Side-chain changes in a nanobody against a nitrite reductase subunit

The target was the assimilatory nitrite reductase [NAD(P)H] small subunit from Paenibacillaceae.

Target sequence: MLHPVAEQLVCFYEIGNIDDFPKKVGRVVCVEETEVALFRLDDDQFYAVANRNPHPRGGTLVDGIVSDLFLYDPLYDWKISLVDGTVQAPDRGQVEVYPVVVEGKTVKLGLPACDNFLS

Starting nanobody, numbered sequentially along the chain: EVQLVESGGGVVQPGGSLRLSCVASRINIEYNFMAWYRQTPGNQRDWLATIQVFDNTIYADSVKGRFTVSRDNAKNTVYLQMNSLRPEDTALYYCRDIVRQYWGQGTLVTVSS

Computed backbone of the complex, before any changes:
């Protein structure tokens, strides 16, 4: 054993066709028991966040309103960056984000790889 | 352990350029979201730029057109090319693995005449 275990941290799963996802409307996607809120924006880019509201009272995010690169949650009007999952001031919080890629018309969601390092 | 190490900071005159580097160890940046932030004393870290899978890039309005994020997967390194630097760009610059939420320790950029 000369080196640590493999470093591939993200596995990609096919989740549908680009045409399955209306612009600016959130869609729930479940892969490997992870529930994700997926958003297709006007530039045909996709953004994915955990479908779990970071607010202490909980809830989901999928029904939130998207403006520019921000998601306004449907219950508490927290402003959340779709780019990095951070809740914007004056509120505080963090939502996990996931990569999304489009290959041809196929949409794929990246999740943490099952291959990991044990420290 | 996972580490992100930034370098390339320094003192530069207004209008100048710097290229920052972020070398990652024990994680693969190729299928990950890597980002740059900066922080001034007394303030939260401000997001600047993100490079996603297949080199899709997104920029904050404050740096769009002046900063360029890129990466070299063979060197497991993310870069931030900063052009037309202004005194208000003076800050501690951080590299971040957004998906895993790892941060680097930062590299200082000072823009002064």
């Amino acid at each position: 054993m000369l080196h640590p275990v493999a470093e591939q941290l993200v596995c990609f799963y096919e989740i549908g066709n680009i045409d399955d996802f209306p612009k600016k409307v959130g869609r729930v996607v479940c892969v490997e028991e992870t529930e994700v809120a997926l958003f297709r924006l006007d530039d045909d880019q996709f953004y994915a966040v955990a479908n779990r509201n970071p607010h202490p009272r909980g809830g989901t995010l999928v029904d939130g309103i998207v403006s520019d690169l921000f998601l306004y949650d449907p219950l508490y009007d927290w402003k959340i960056s779709l780019v990095d999952g951070t809740v914007q001031a004056p509120d505080r919080g963090q939502v996990e984000v996931y990569p999304v890629v489009v290959e041809g018309k196929t949409v794929k969601l990246g999740l943490p790889a099952c291959d990991n390092f044990l420290s | 352990e996972v580490q992100l190490v930034e370098s390339g900071g320094g003192v530069v005159q207004p209008g100048g350029s710097l290229r920052l580097s972020c070398v990652a160890s024990r994680i693969n940046i190729e299928y990950n979201f890597m980002a740059w932030y900066r922080q001034t004393p007394g303030n939260q870290r401000d997001w600047l730029a993100t490079i996603q899978v297949f080199d899709n890039t997104i920029y904050a309005d404050s740096v769009k057109g002046r900063f360029t994020v890129s990466r070299d997967n063979a060197k497991n390194t993310v870069y931030l090319q900063m052009n037309s630097l202004r005194p208000e760009d003076t800050a501690l610059y951080y590299c971040r693995d957004i998906v895993r939420q790892y941060w680097g320790q930062g590299t200082l950029v000072t823009v002064s005449s």

All structures and outcomes here were computed, and none was measured by experiment.

1. We begin with R96K in the binder's CDR3, where the arginine formed a salt bridge with target D84 and a hydrogen bond to target Q94. Think of R96K as a predicted downgrade to binding. The lysine could not be placed reliably, but positive charge alone was apparently not enough. The starting design remained the incumbent, the best so far.

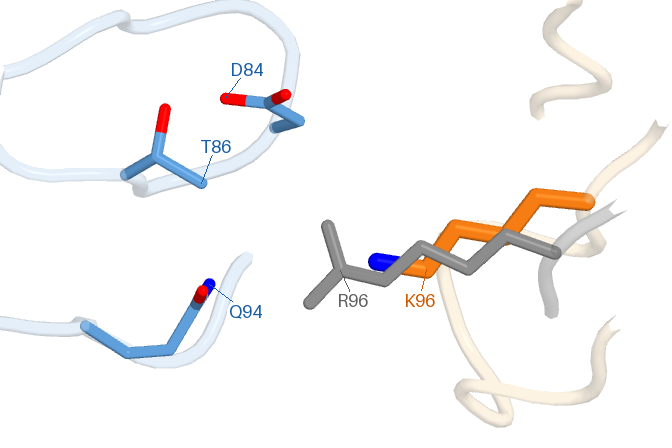
R96K with target D84, T86 and Q94, showing the old side chain in gray, the new one in orange and target residues in blue. The close-ups each come from a single predicted structure, whose polar contacts are dashed; the text follows the consensus of the predictions, so the two can differ.

2. N56R changed a CDR2 asparagine that only grazed target Q45. The computed binding verdict on N56R: steady, so the mutation was not kept. The arginine lay against Q45 and hydrogen-bonded to it, but binder F33 and I98 lost packing elsewhere, which may have offset the gain.

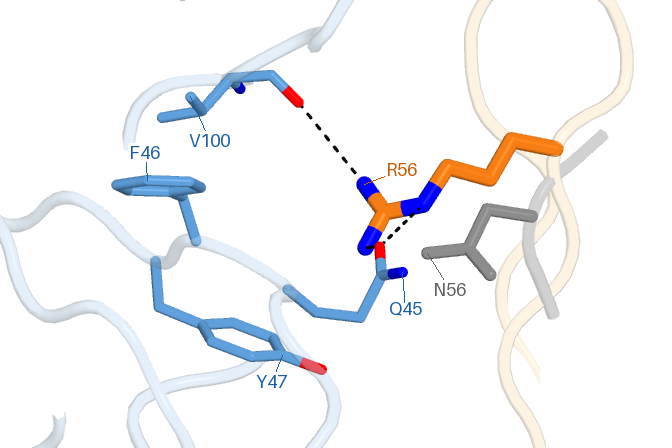
N56R with target Q45, F46 and Y47.

3. N28I replaced a CDR1 asparagine that rested on target E7. The N28I variant showed essentially unchanged predicted binding, and the incumbent stayed. The isoleucine's position was uncertain, so the contacts offered no explanation.

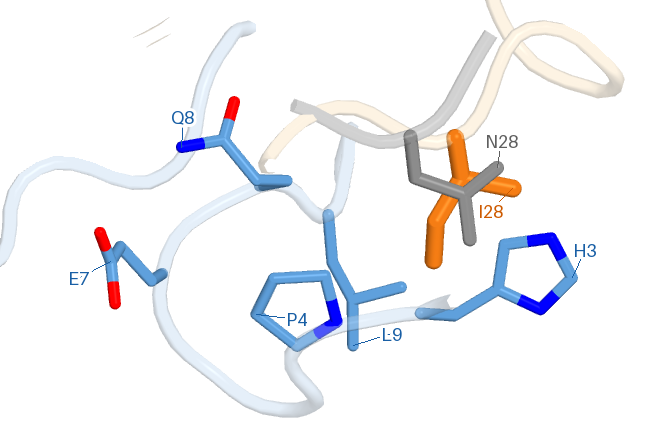
N28I with target E7, Q8 and L9.

4. R96N put a short, neutral amide in place of the arginine that reached target D84 and Q94. Looking at R96N, the predicted binding verdict was unfavorable, and it was dropped. No dependable pose emerged, though asparagine presumably lacked the reach to engage those partners.

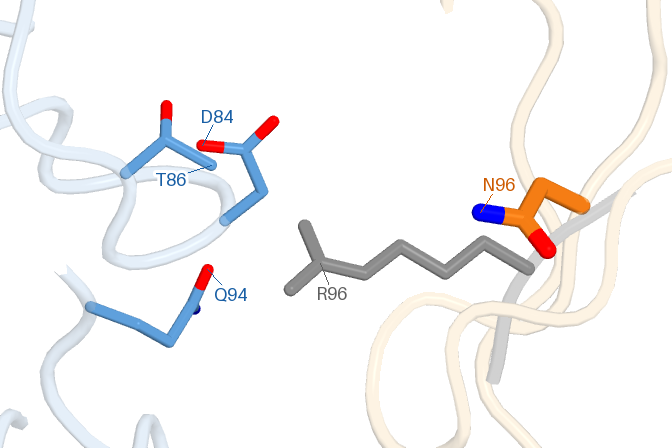
R96N with target D84, T86 and Q94.

5. R96G removed that same side chain, the link to target D84 and Q94, altogether. Model output for R96G: impaired binding, again without a trustworthy pose. Since lysine, asparagine and glycine all fell short, the site probably suited arginine's length and its broad, hydrogen-bonding guanidinium group. The binder kept R96.

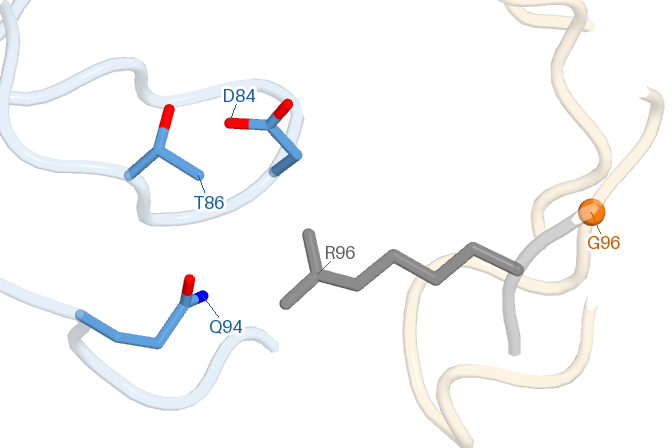
R96G with target D84, T86 and Q94.

6. R100F changed another CDR3 arginine, this one lying against target P112. Predicted binding after R100F improved greatly, and the variant became the incumbent. The phenylalanine spread across target Q8, L9, V10 and P112, a largely nonpolar patch that likely suited a ring better than a charge. Binder R26 also gained a backbone-to-backbone hydrogen bond with target Q8, and binder I98 and V99 settled onto target V97 and P99, respectively, although binder F33 and V53 lost some packing.

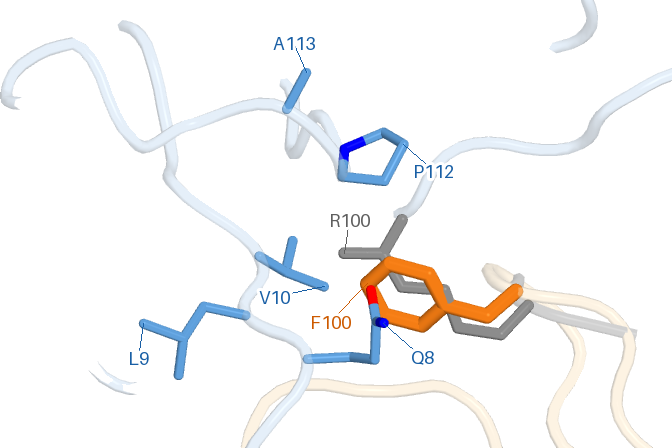
R100F with target Q8, L9, V10 and P112.

7. F100M exchanged the ring covering target Q8, L9, V10 and P112 for a flexible, nonpolar chain. Think of F100M as a step down in modelled binding, so F100 stayed. Methionine held Q8 and P112 but let go of L9 and V10, and binder R26 lost its backbone bond. The ring's breadth seemed to matter along with its hydrophobicity.

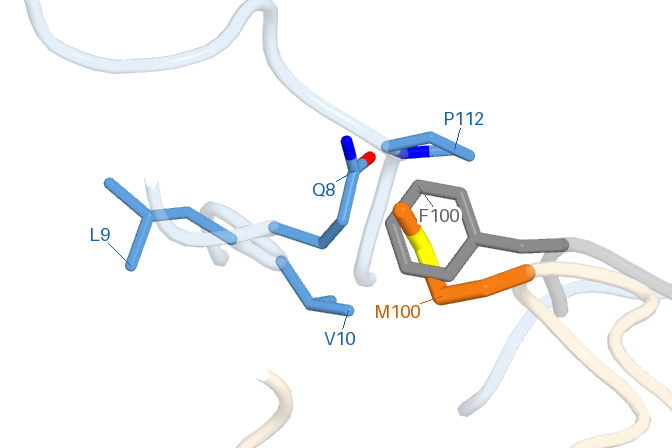
F100M with target Q8, L9, V10 and P112.

8. N28I came up again, now in the F100 background, where the asparagine only brushed target E7 and Q8. The predicted binding verdict on N28I: steady. The isoleucine leaned on target A6, a small nonpolar contact that apparently added little, and it was not carried forward.

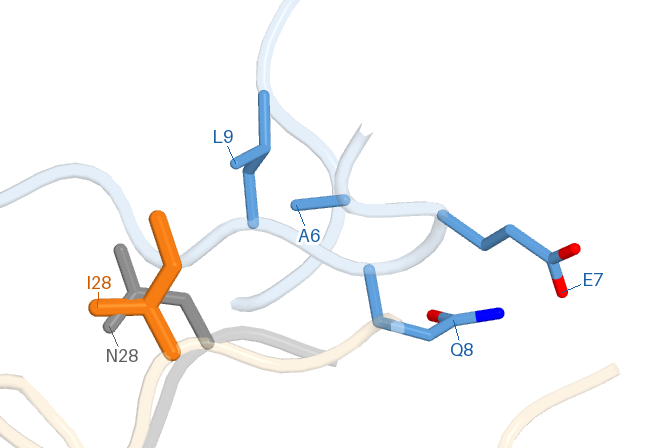
N28I with target A6, E7 and Q8.

9. Q52R lengthened a CDR2 residue that scarcely reached target Y47. The Q52R variant showed improved predicted binding and took over as the incumbent. The arginine packed against Y47 and hydrogen-bonded both to it and to the backbone of target F46, plausibly anchoring CDR2 to that strand. Binder F33 also picked up contacts with target V97 and Y98.

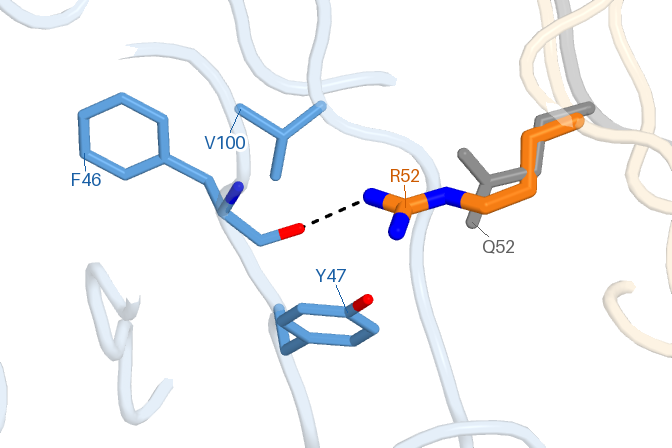
Q52R with target F46, Y47 and V100.

10. F100R restored the original arginine where phenylalanine lay over target Q8, L9, V10 and P112. Looking at F100R, the computed binding verdict was strongly unfavorable, and the incumbent stood. The arginine merely skimmed Q8, L9 and V10, while binder I27 lost its contact with target Q8. Uncovering the nonpolar patch was the likely cost.

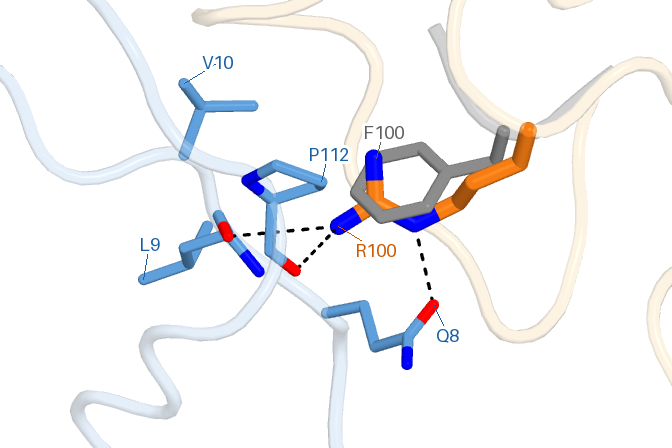
F100R with target Q8, L9, V10 and P112.

11. R52K kept the charge of the arginine that bonded to target Y47 and the F46 backbone. Model output for R52K: severely impaired binding, so R52 remained. Lysine retained the Y47 contacts and added a hydrogen bond to target Q45, but missed the F46 backbone. Glutamine had lacked that bond too, suggesting that it was central to arginine's advantage.

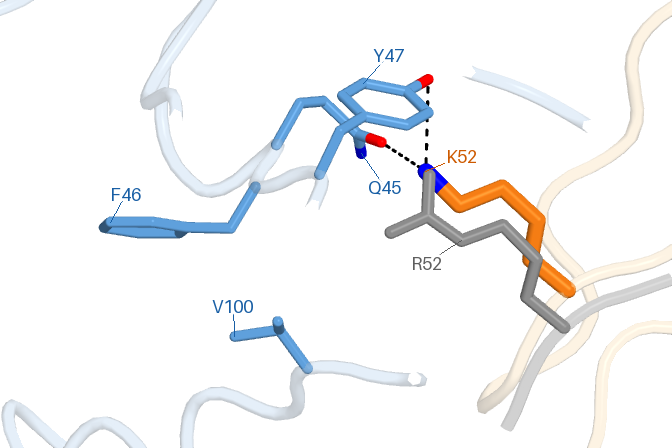
R52K with target Q45, F46 and Y47.

12. I98Y enlarged a CDR3 residue seated on target D84 and V97. Predicted binding after I98Y deteriorated sharply, and the mutation was discarded. The tyrosine touched target V83 and V97 and bonded to the V83 backbone, and further hydrogen bonds appeared elsewhere. However, it left target D84, while binder T50 and F33 lost packing. The bulky ring may have disturbed a close fit.

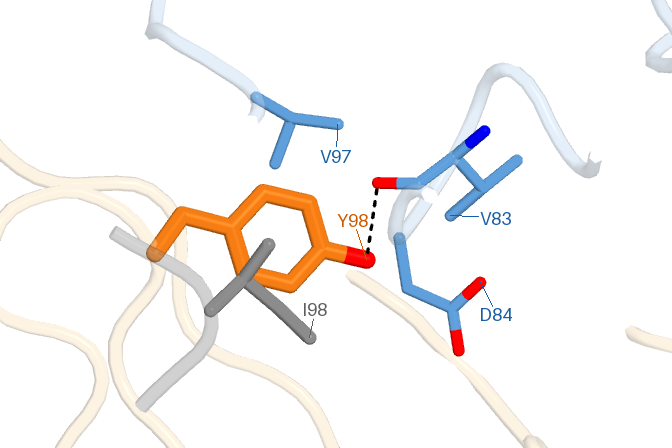
I98Y with target V83, D84 and V97.

13. F33N put a small polar residue in CDR1, where the ring had lain against target V97, Y98 and P99. Think of F33N as a predicted upgrade to binding, which made it the incumbent. The asparagine made only glancing contact with P99, so the contacts did not explain the gain. Relief of crowding was one possibility.

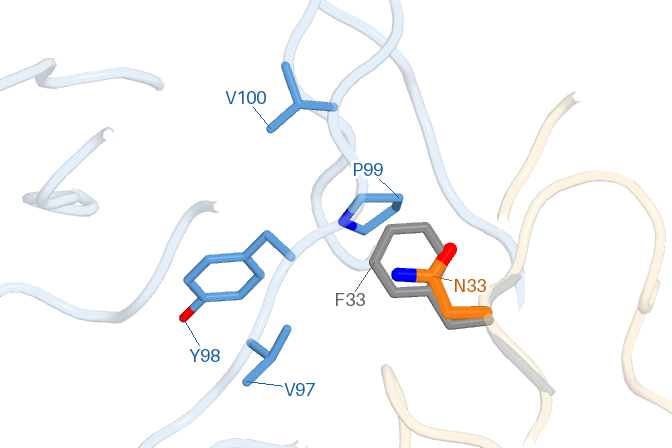
F33N with target V97, Y98 and P99.

14. Q101D introduced a negative charge in CDR3, where glutamine rested against target Q94. The modelled binding verdict on Q101D: steady, leaving the incumbent in place. Aspartate found no lasting partner on the target. Binder R96 regained its salt bridge to target D84, absent in the incumbent, while binder R52 lost its hydrogen bond to target Y47, perhaps an even trade.

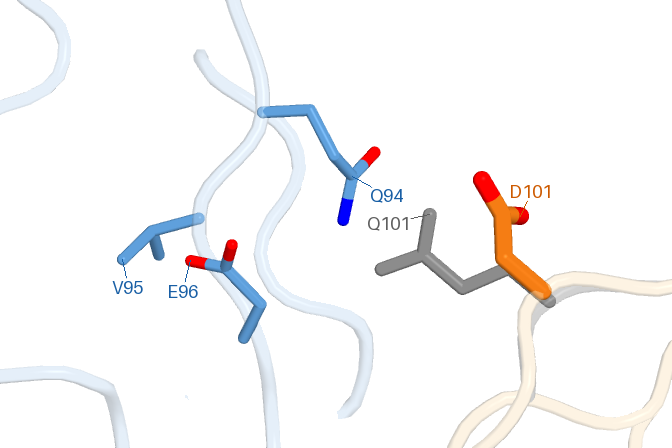
Q101D with target Q94, V95 and E96.

15. Y102E replaced a CDR3 tyrosine that just brushed target Q8. The Y102E variant showed much the same predicted binding and was not adopted. Glutamate made no stable target contact, suggesting that this position contributed little to the interface.

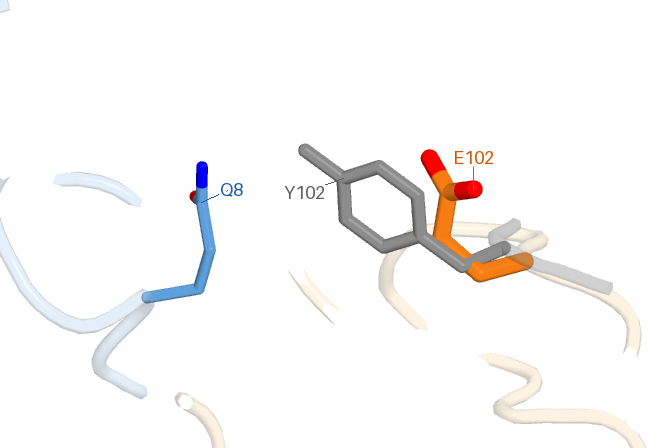
Y102E with target Q8.

16. F100R was repeated with N33 now in the binder, again replacing the ring on target Q8, L9, V10 and P112. Looking at F100R here, the predicted binding verdict was unfavorable, and F100 was retained. Arginine packed against Q8 and P112 and bonded to the L9 backbone, and binder R96 recovered its salt bridge. Those polar gains apparently could not replace the packing on target L9 and V10.

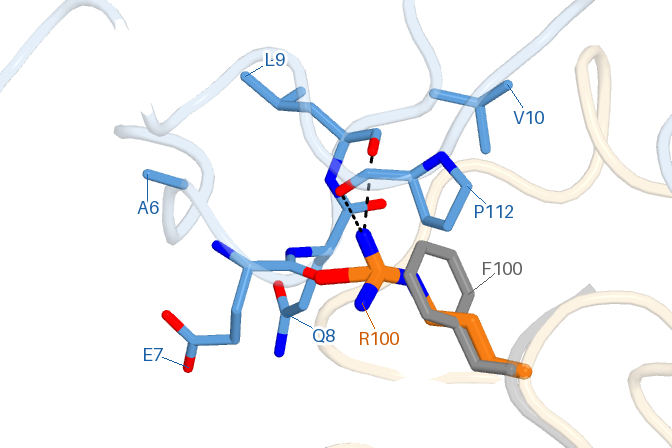
F100R with target Q8, L9, V10 and P112.

17. V99A trimmed a CDR3 valine nestled against target P99 and P112. Model output for V99A: impaired binding, so the valine stayed. Alanine only grazed target V10 and V97, and was probably too small to reach the prolines. Binder R96 again formed its salt bridge, without rescuing the variant.

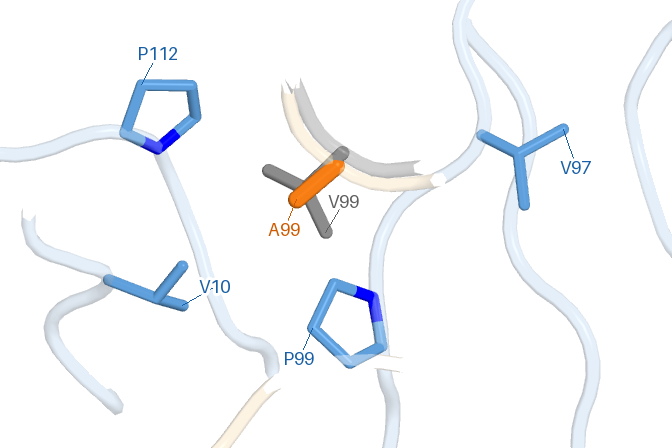
V99A with target V10, V97, P99 and P112.

The best design overall carried F33N+Q52R+R100F. It was predicted to bind far better than the starting nanobody, and its interface was modelled with confidence.

Final sequence: EVQLVESGGGVVQPGGSLRLSCVASRINIEYNNMAWYRQTPGNQRDWLATIRVFDNTIYADSVKGRFTVSRDNAKNTVYLQMNSLRPEDTALYYCRDIVFQYWGQGTLVTVSS

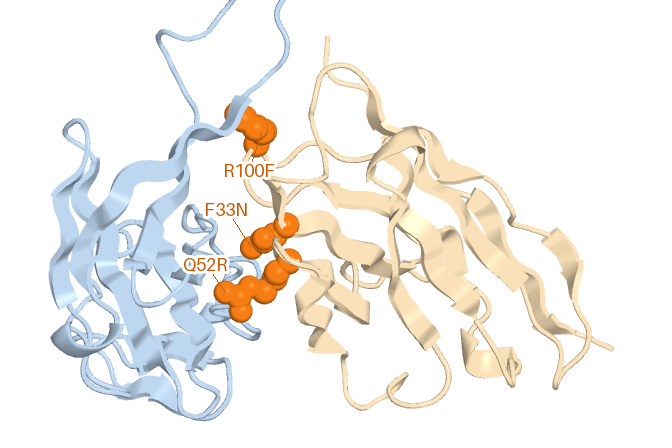
The whole final complex, with the target in pale blue, the binder in pale orange and the side chains changed by F33N+Q52R+R100F as orange spheres.

So what did this target want from a binder? In CDR3, the predictions favored well-fitted nonpolar side chains: the F100 ring over target Q8, L9, V10 and P112, V99 against target P99 and P112, and I98 on target D84 and V97. They favored arginine at binder position 52, bonding to target Y47 and the F46 backbone, and at position 96, bonding to target Q94. At binder position 33, they preferred asparagine to phenylalanine.

Around these, binder Y31 met target F12, binder Y37 bonded to target D84, binder W47, T50 and I58 gathered on target V83, and binder V53 and F54 covered target V101. Those positions were never varied, so their preferences remained unknown.

The predictions argued against treating lysine as a stand-in for either arginine, shrinking binder position 96 or 99, putting tyrosine at 98, or trading the ring at 100 for methionine or arginine. The mutations tried at binder positions 28, 56, 101 and 102 made little difference, and extra hydrogen bonds were not favored when they came at the expense of CDR3's close nonpolar fit.